# Nanobody substitutions at the surface of an aromatic ring hydroxylase

The target is an aromatic ring hydroxylase from Pseudomonadota.

Target sequence: MMTDLADLAREALKQVYDPEAGVNIVDMGLIYDIAEENGGVRVVMTLTSEGCPAASQILVAVEEAIANLPGSPTPDVRITFDPPWTPEMITADGRALLRW

Starting nanobody, numbered sequentially along the chain: QVQLQESGGGLVQAGGSLRLSCAASGRTSSIVMMGWFRQAPGKEREFVAAIRPSIGLLNYADSVKGRFTISRDNAKNTVYLQMNSLKPEDTAVYYCAAKVRIRIDYDEDYWGQGTQVTVSS

The predicted pose of the binder on its target:
Amino acid sequence: MMTDLADLAREALKQVYDPEAGVNIVDMGLIYDIAEENGGVRVVMTLTSEGCPAASQILVAVEEAIANLPGSPTPDVRITFDPPWTPEMITADGRALLRW
Amino acid sequence: QVQLQESGGGLVQAGGSLRLSCAASGRTSSIVMMGWFRQAPGKEREFVAAIRPSIGLLNYADSVKGRFTISRDNAKNTVYLQMNSLKPEDTAVYYCAAKVRIRIDYDEDYWGQGTQVTVSS
């Protein structure tokens, strides 16, 4: 059922990691929105800071994760800092992975 | 590698305050987390507080929440533990710790030599 493509994308993005934190970008709270759109998947996301040195690495990994979904949907990945990310956006699972 | 130097321990009356400091030196660019543990006589070493400075994430043990505050010097690589409303149960050797990223799946922990905090009634 193609109605679940956004859910499949979110699950696939759990394999994409923020290299500074060592935690996947979903659990870091970096994903603001995922929507199926025009035969593709739009991802609106952020980074922990505007100067993140891993920004291009993460972007490429997100694009690859989307393109590898069933039907090979076209990725449309948008980076925004409005609103800026805060640590309160980290999920409970992400917080558990970030504890000592 | 990474060296940690604690300071600020001592003897204080119950209800008092102390501020611990930990300065990191050496290969500090790979430090992803700094924090404090403590070990009282006859007990296992326990987590007290930690900071991940790159993302500003703070964590505290329940037993110290609201009384202790971890913070970091803007100049970097020095963390502080402000300990307020101290109780005799806080008596322990306090250890500074640093978690150093070796690779994405693997961190190593480094430890200071510890500083004694003694809270008298």

Nothing here was measured: all structures and binding effects are computed predictions.

## CDR1 and CDR2 near the target's C-terminus

Step 1 introduces V32K+M33E+R52Y into the binder. Benchmarked against the starting incumbent, the variant ranks far lower for predicted binding. Binder Met33 originally rests against target Trp100, Arg52 hydrogen-bonds to the backbone of target Leu98, and Val32 grazes target Glu20. The variant has no reliable placement. Swapping methionine for a charge beside the indole may be costly.

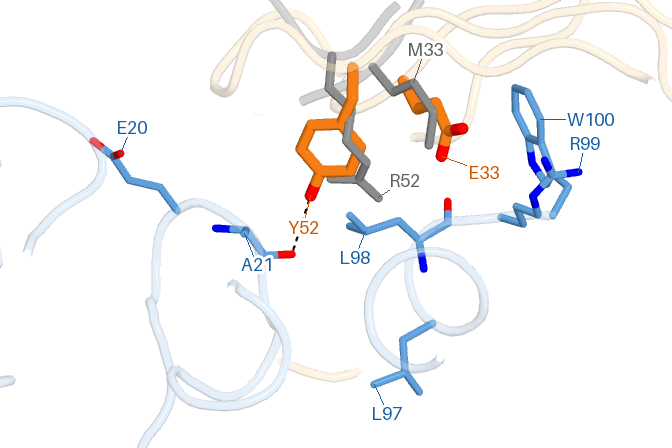
R52Y and M33E near target Leu98 and Trp100, with old side chains gray, new ones orange and target residues blue. In every panel, a dashed line is a polar contact in that particular model; the discussion ignores those that don't recur across predictions.

In step 2, the binder with R52Y+I55F+L57F is a stronger predicted hit and becomes the incumbent. Binder Tyr52 keeps the backbone hydrogen bond and side-chain contact with target Leu98. Phe55 retains isoleucine's contacts with target Thr48 and Trp85 and adds Ala21, Met28 and Leu98. Phe57 holds target Ile90 and Leu98 and reaches Arg95. The rings plausibly cover this largely nonpolar patch more fully, though all three substitutions share the credit.

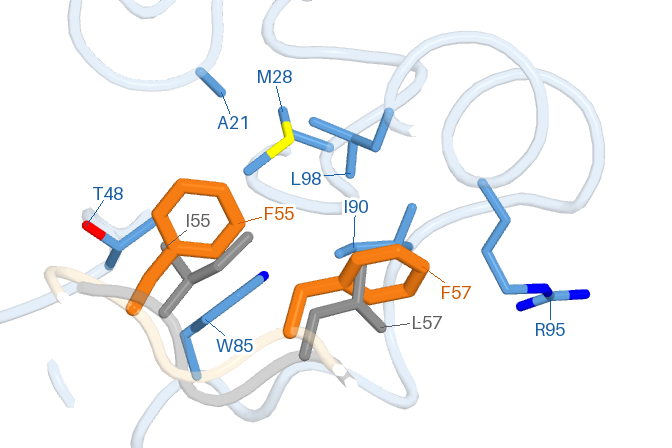
I55F and L57F among target Ala21, Met28, Thr48, Trp85, Ile90, Arg95 and Leu98.

## CDR3 and its CDR2 neighbors

In step 3, the A97Q+A98Q+K99F variant's predicted affinity drops sharply. Binder Ala97 and Lys99 lie against target Trp100, with Ala98 at its fringe. Neither glutamine holds a contact, and Phe99 meets target Leu98 and Arg99 instead. The binder shifts, and Trp100 leaves binder Met33 and Phe37 while gaining Tyr52. Added bulk probably crowds the tryptophan's pocket.

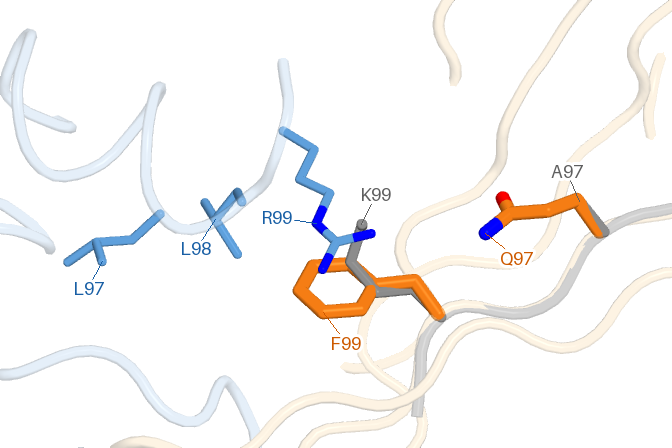
K99F and A97Q near target Leu97, Leu98 and Arg99, with the old binder laid onto the new pose.

The thing to know about step 4, Y52L+S54A+F57R+R101Y, is that it greatly weakens the modelled interaction. No dependable complex emerges. The binder gives up both rings flanking target Leu98, a serine skimming target Glu20, and the arginine that hydrogen-bonds to the backbone of target Pro19. Any of these losses could matter.

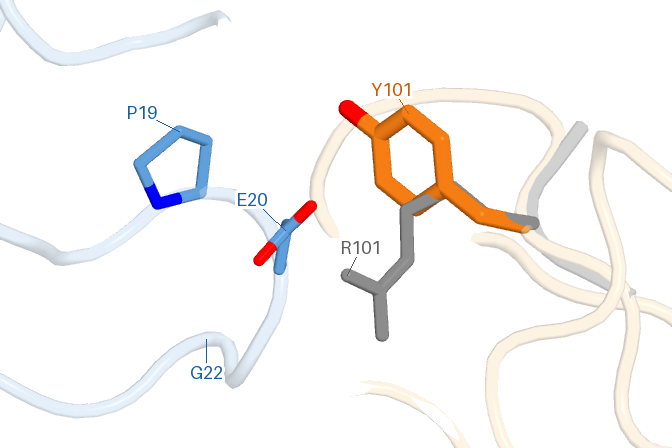
R101Y near target Pro19, Glu20 and Gly22, overlaid on the earlier pose.

Here is what Y52I+K99W+D109Y does in step 5: it lowers predicted affinity steeply. Binder Lys99 and Asp109 both border target Trp100, and two large rings may not fit there. Isoleucine at 52 also lacks tyrosine's hydroxyl. The docking is too uncertain to separate these explanations.

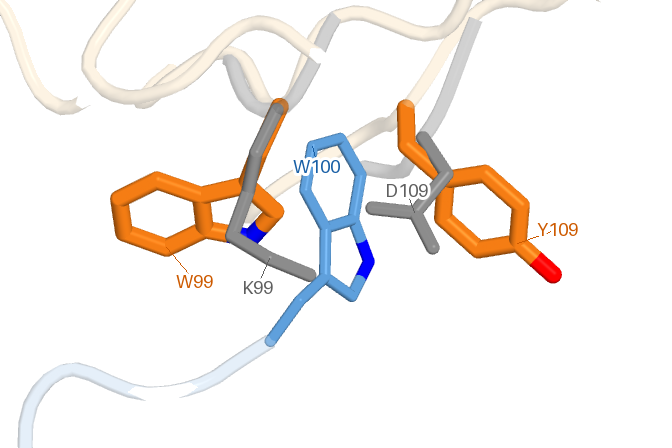
K99W and D109Y around target Trp100, overlaid on the earlier pose.

## The CDR2 face and nearby CDR1 positions

Benchmarked against the incumbent, step 6's G35Y+Y52D+F55H+F57I ranks far lower for predicted binding. Its position on the target is unresolved. The binder's three CDR2 rings around target Leu98 become smaller or more polar, while tyrosine replaces a glycine at the edge of target Trp100. Lost nonpolar coverage and crowding are both plausible.

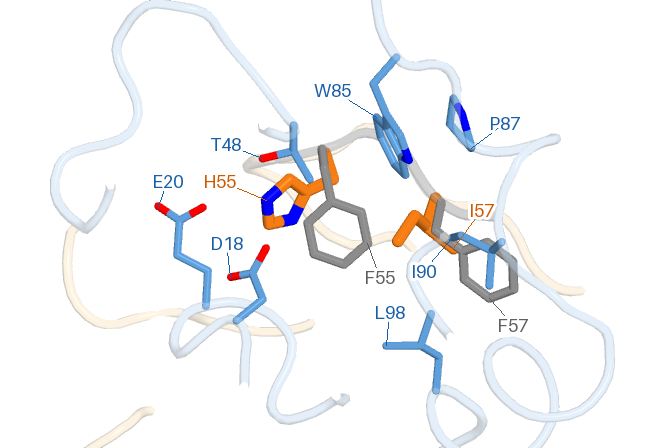
F55H and F57I near target Thr48, Trp85, Ile90 and Leu98, overlaid on the earlier pose.

In step 7, the binder with V32K+Y52R+F57L is a weaker predicted hit. Binder Arg52 still hydrogen-bonds to target Leu98, but Leu57 loses target Ile90 and Arg95, and Phe55 slips off Leu98. Lys32 finds no lasting partner, and a new contact between binder Asn59 and target Arg99 does not compensate. Phe55 apparently needs at least one of its aromatic neighbors to work best.

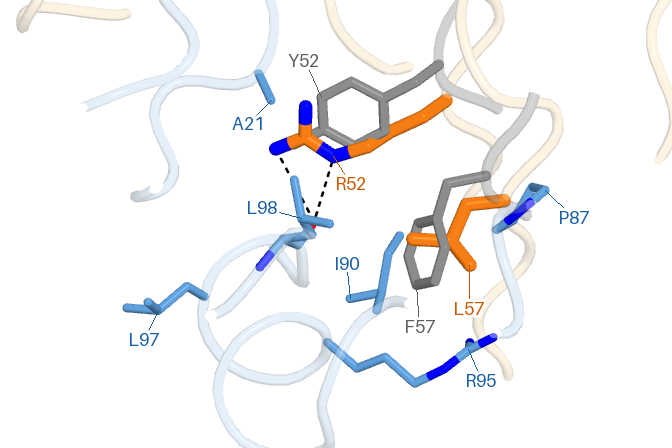
F57L and Y52R near target Ile90, Arg95 and Leu98.

In step 8, the G35S+Y52F+G56D+F57R variant's predicted affinity falls heavily. No trustworthy arrangement is found. Binder position 52 loses its hydroxyl, position 57 brings a positive charge toward target Arg95, and glycines bordering target Trp100 and Pro87 acquire side chains. Charge repulsion is one possible cause.

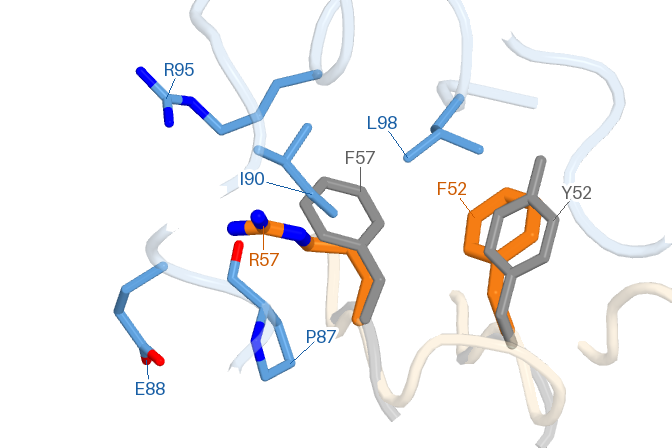
F57R and Y52F near target Ile90, Arg95 and Leu98, overlaid on the earlier pose.

Step 9, G35S+F57L, greatly weakens the modelled interaction. The binder no longer docks convincingly. Since leucine at 57 permits a defined complex in step 7, suspicion falls on Ser35: even a small side chain may intrude beside target Trp100.

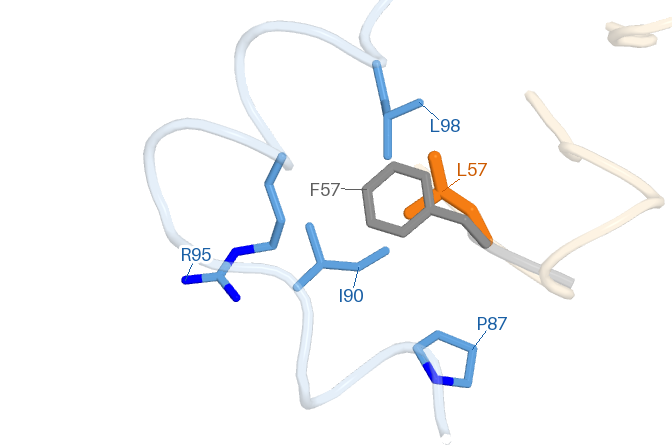
F57L near target Pro87, Ile90, Arg95 and Leu98, overlaid on the earlier pose.

## Around target Trp100, Glu20 and Pro87

Here is what M33V+G56D+K99F+R101G does in step 10: it cuts predicted affinity severely. The model cannot settle on a complex. Binder Met33 and Lys99, flexible chains lining target Trp100, become stiffer shapes, and Gly101 removes the arginine that reaches target Pro19. Asp56 adds charge beside target Pro87. Several anchors may be disturbed together.

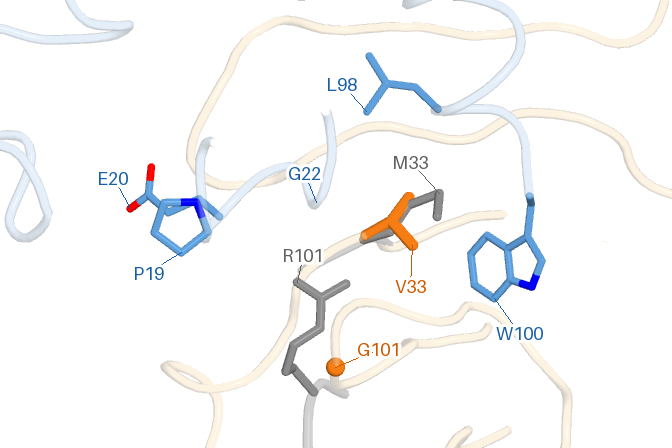
R101G and M33V near target Pro19, Glu20 and Trp100, overlaid on the earlier pose.

Benchmarked against the incumbent, step 11's V32Y+G35L+Y52F ranks far lower for predicted binding. Its placement is unreliable. The binder gains bulk near target Glu20 and Trp100, and its ring at 52 can no longer donate a hydrogen bond to target Leu98. Either crowding or the missing hydroxyl could be responsible.

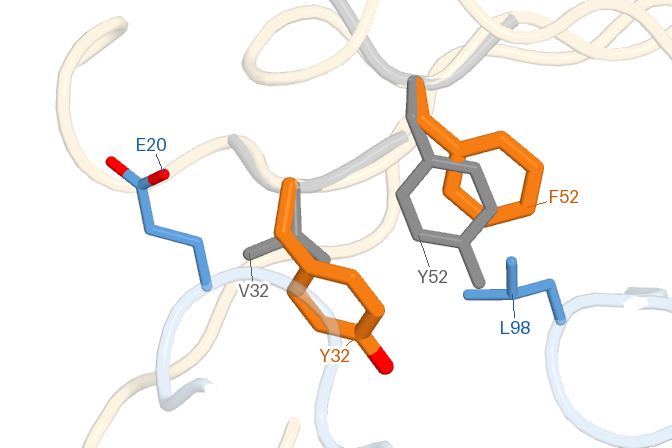
Y52F and V32Y near target Glu20 and Leu98, overlaid on the earlier pose.

In step 12, the binder with S54Y+F55L+G56P+F57Y is a much weaker predicted hit. No firm binding mode appears. Leu55 offers less surface to target Met28 and Trp85, Tyr54 and Tyr57 enlarge the loop, and proline restricts a backbone that glycine leaves free. The CDR2 turn may lose its shape.

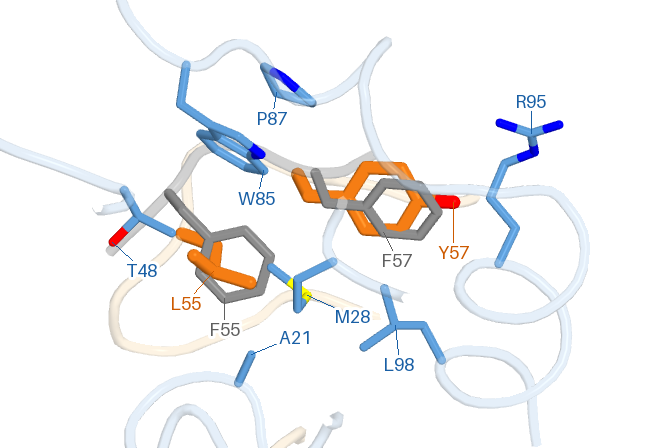
F55L and F57Y near target Met28, Trp85, Arg95 and Leu98.

## The flanks of CDR2 and CDR3

In step 13, the L58T+N59D variant's predicted affinity increases, making it the incumbent. Binder position 58 has no persistent target contact before or after, and Asp59, like asparagine, only brushes target Arg99. Binder Arg101 even loses its hydrogen bond to target Pro19. The contacts do not explain the gain, although attraction between Asp59 and target Arg99 may help.

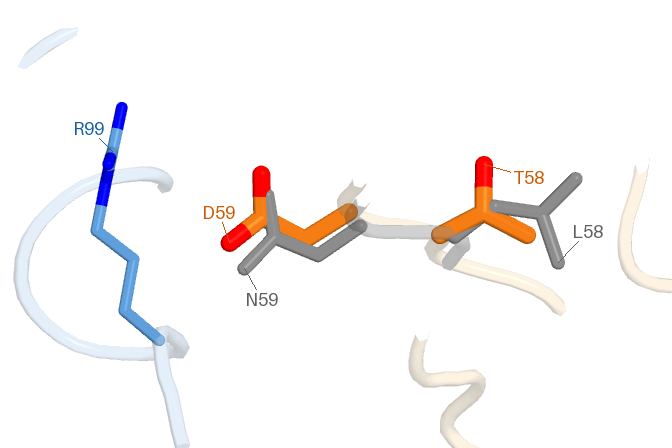
N59D and L58T with target Arg99.

The thing to know about step 14, G35V+F55Y+F57T+D109E, is that it badly weakens the modelled interaction. The complex is poorly defined. Binder Tyr55 brings a hydroxyl to a mostly nonpolar patch, Thr57 offers little surface to target Ile90 and Leu98, and Val35 and Glu109 both add bulk near target Trp100. Their effects cannot be separated.

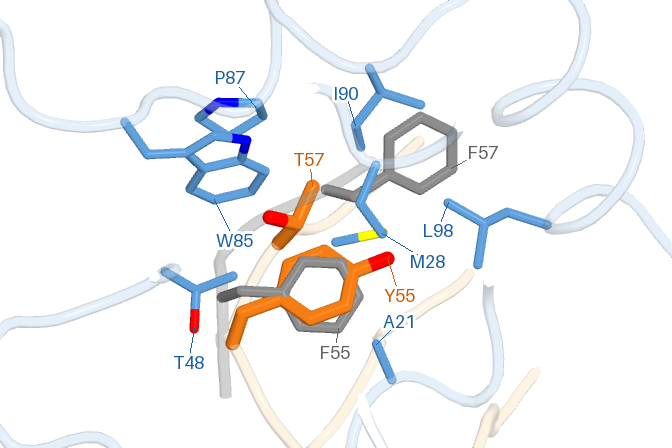
F55Y and F57T near target Met28, Trp85, Ile90 and Leu98.

Here is what V32K+A50S+I104P+D109L does in step 15: it raises predicted affinity, and all four substitutions carry forward. Binder Leu109 takes over aspartate's contact with target Trp100, plausibly offering the indole a more hydrophobic wall. Ser50 touches that tryptophan less than alanine does, and neither Lys32 nor Pro104 holds a target contact. Binder Arg101 now leans on target Glu20 and hydrogen-bonds to its backbone, perhaps because CDR3 adjusts. No single substitution is isolated as the cause.

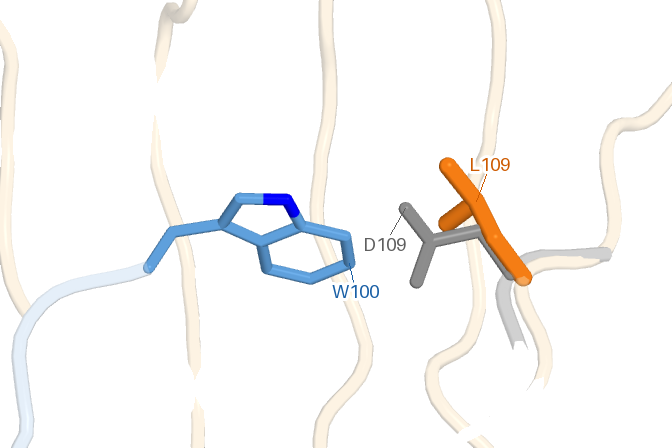
D109L beside target Trp100.

## The CDR2 tip

Benchmarked against the incumbent, step 16's M33V+F55N+G56W+D59W ranks far lower for predicted binding. No credible docking results. In the incumbent, binder Asp59 now forms a salt bridge with target Arg99, which tryptophan cannot make. Asn55 gives up the ring against target Trp85, Val33 shortens a side chain lining target Trp100, and Trp56 may overfill the turn.

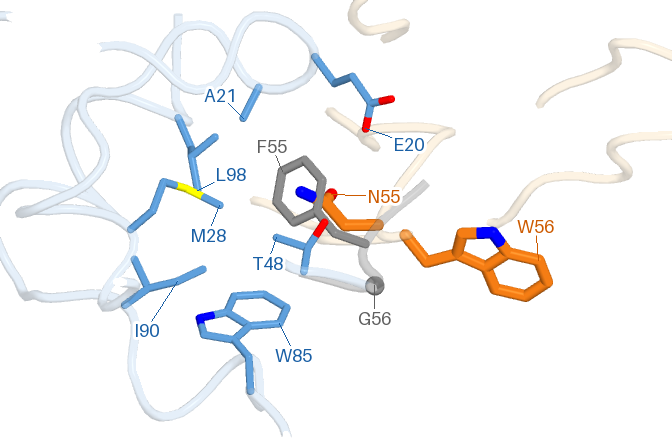
F55N and G56W near target Met28, Thr48, Trp85 and Leu98.

In step 17, the binder with F55K+G56L is a much weaker predicted hit. Its orientation is uncertain. Lysine puts a charge where binder Phe55 nestles among target Ala21, Met28, Thr48, Trp85 and Leu98, while leucine may strain the turn beside target Pro87.

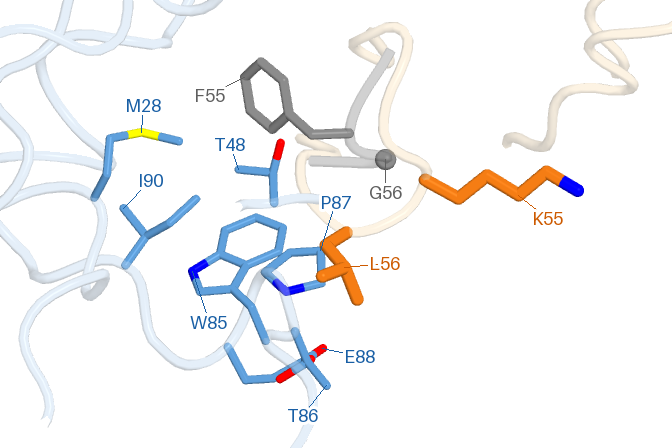
F55K and G56L near target Met28, Trp85 and Pro87, overlaid on the earlier pose.

## The assembled interface

The best design is the step 15 incumbent, V32K+A50S+R52Y+I55F+L57F+L58T+N59D+I104P+D109L. It ranks far above the start for predicted binding, with a confidently modelled interface.

Final sequence: QVQLQESGGGLVQAGGSLRLSCAASGRTSSIKMMGWFRQAPGKEREFVASIYPSFGFTDYADSVKGRFTISRDNAKNTVYLQMNSLKPEDTAVYYCAAKVRIRPDYDELYWGQGTQVTVSS

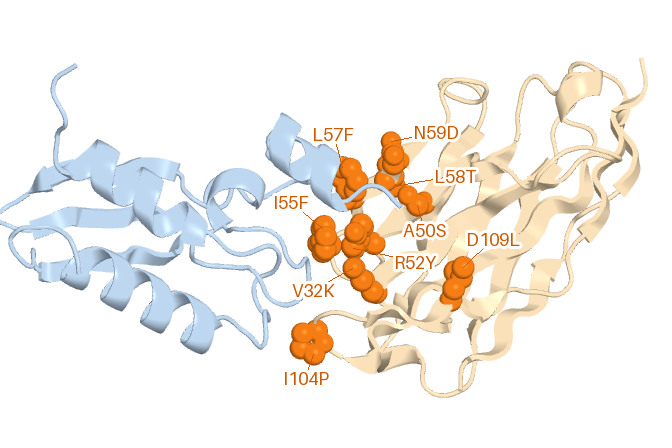
The final complex, with the target pale blue, the binder pale orange and side chains that differ from the start as orange spheres.

The predictions favor a snug, largely hydrophobic pocket for target Trp100, built from binder Met33, Phe37, Phe47, Ala97, Lys99 and Leu109. They also favor an aromatic CDR2: Tyr52 hydrogen-bonding to the backbone of target Leu98, Phe55 covering the patch around target Met28 and Trp85, and Phe57 spanning target Ile90, Arg95 and Leu98. Charges suit the rim, where binder Asp59 pairs with target Arg99 and binder Arg101 meets target Glu20.

The predictions disfavor replacing binder Gly35 or Gly56, adding bulk at 97 to 99, placing smaller or polar side chains at 55 and 57, and losing the hydrogen-bond donor at 52. Because substitutions always come in groups, these are recurring patterns rather than isolated effects.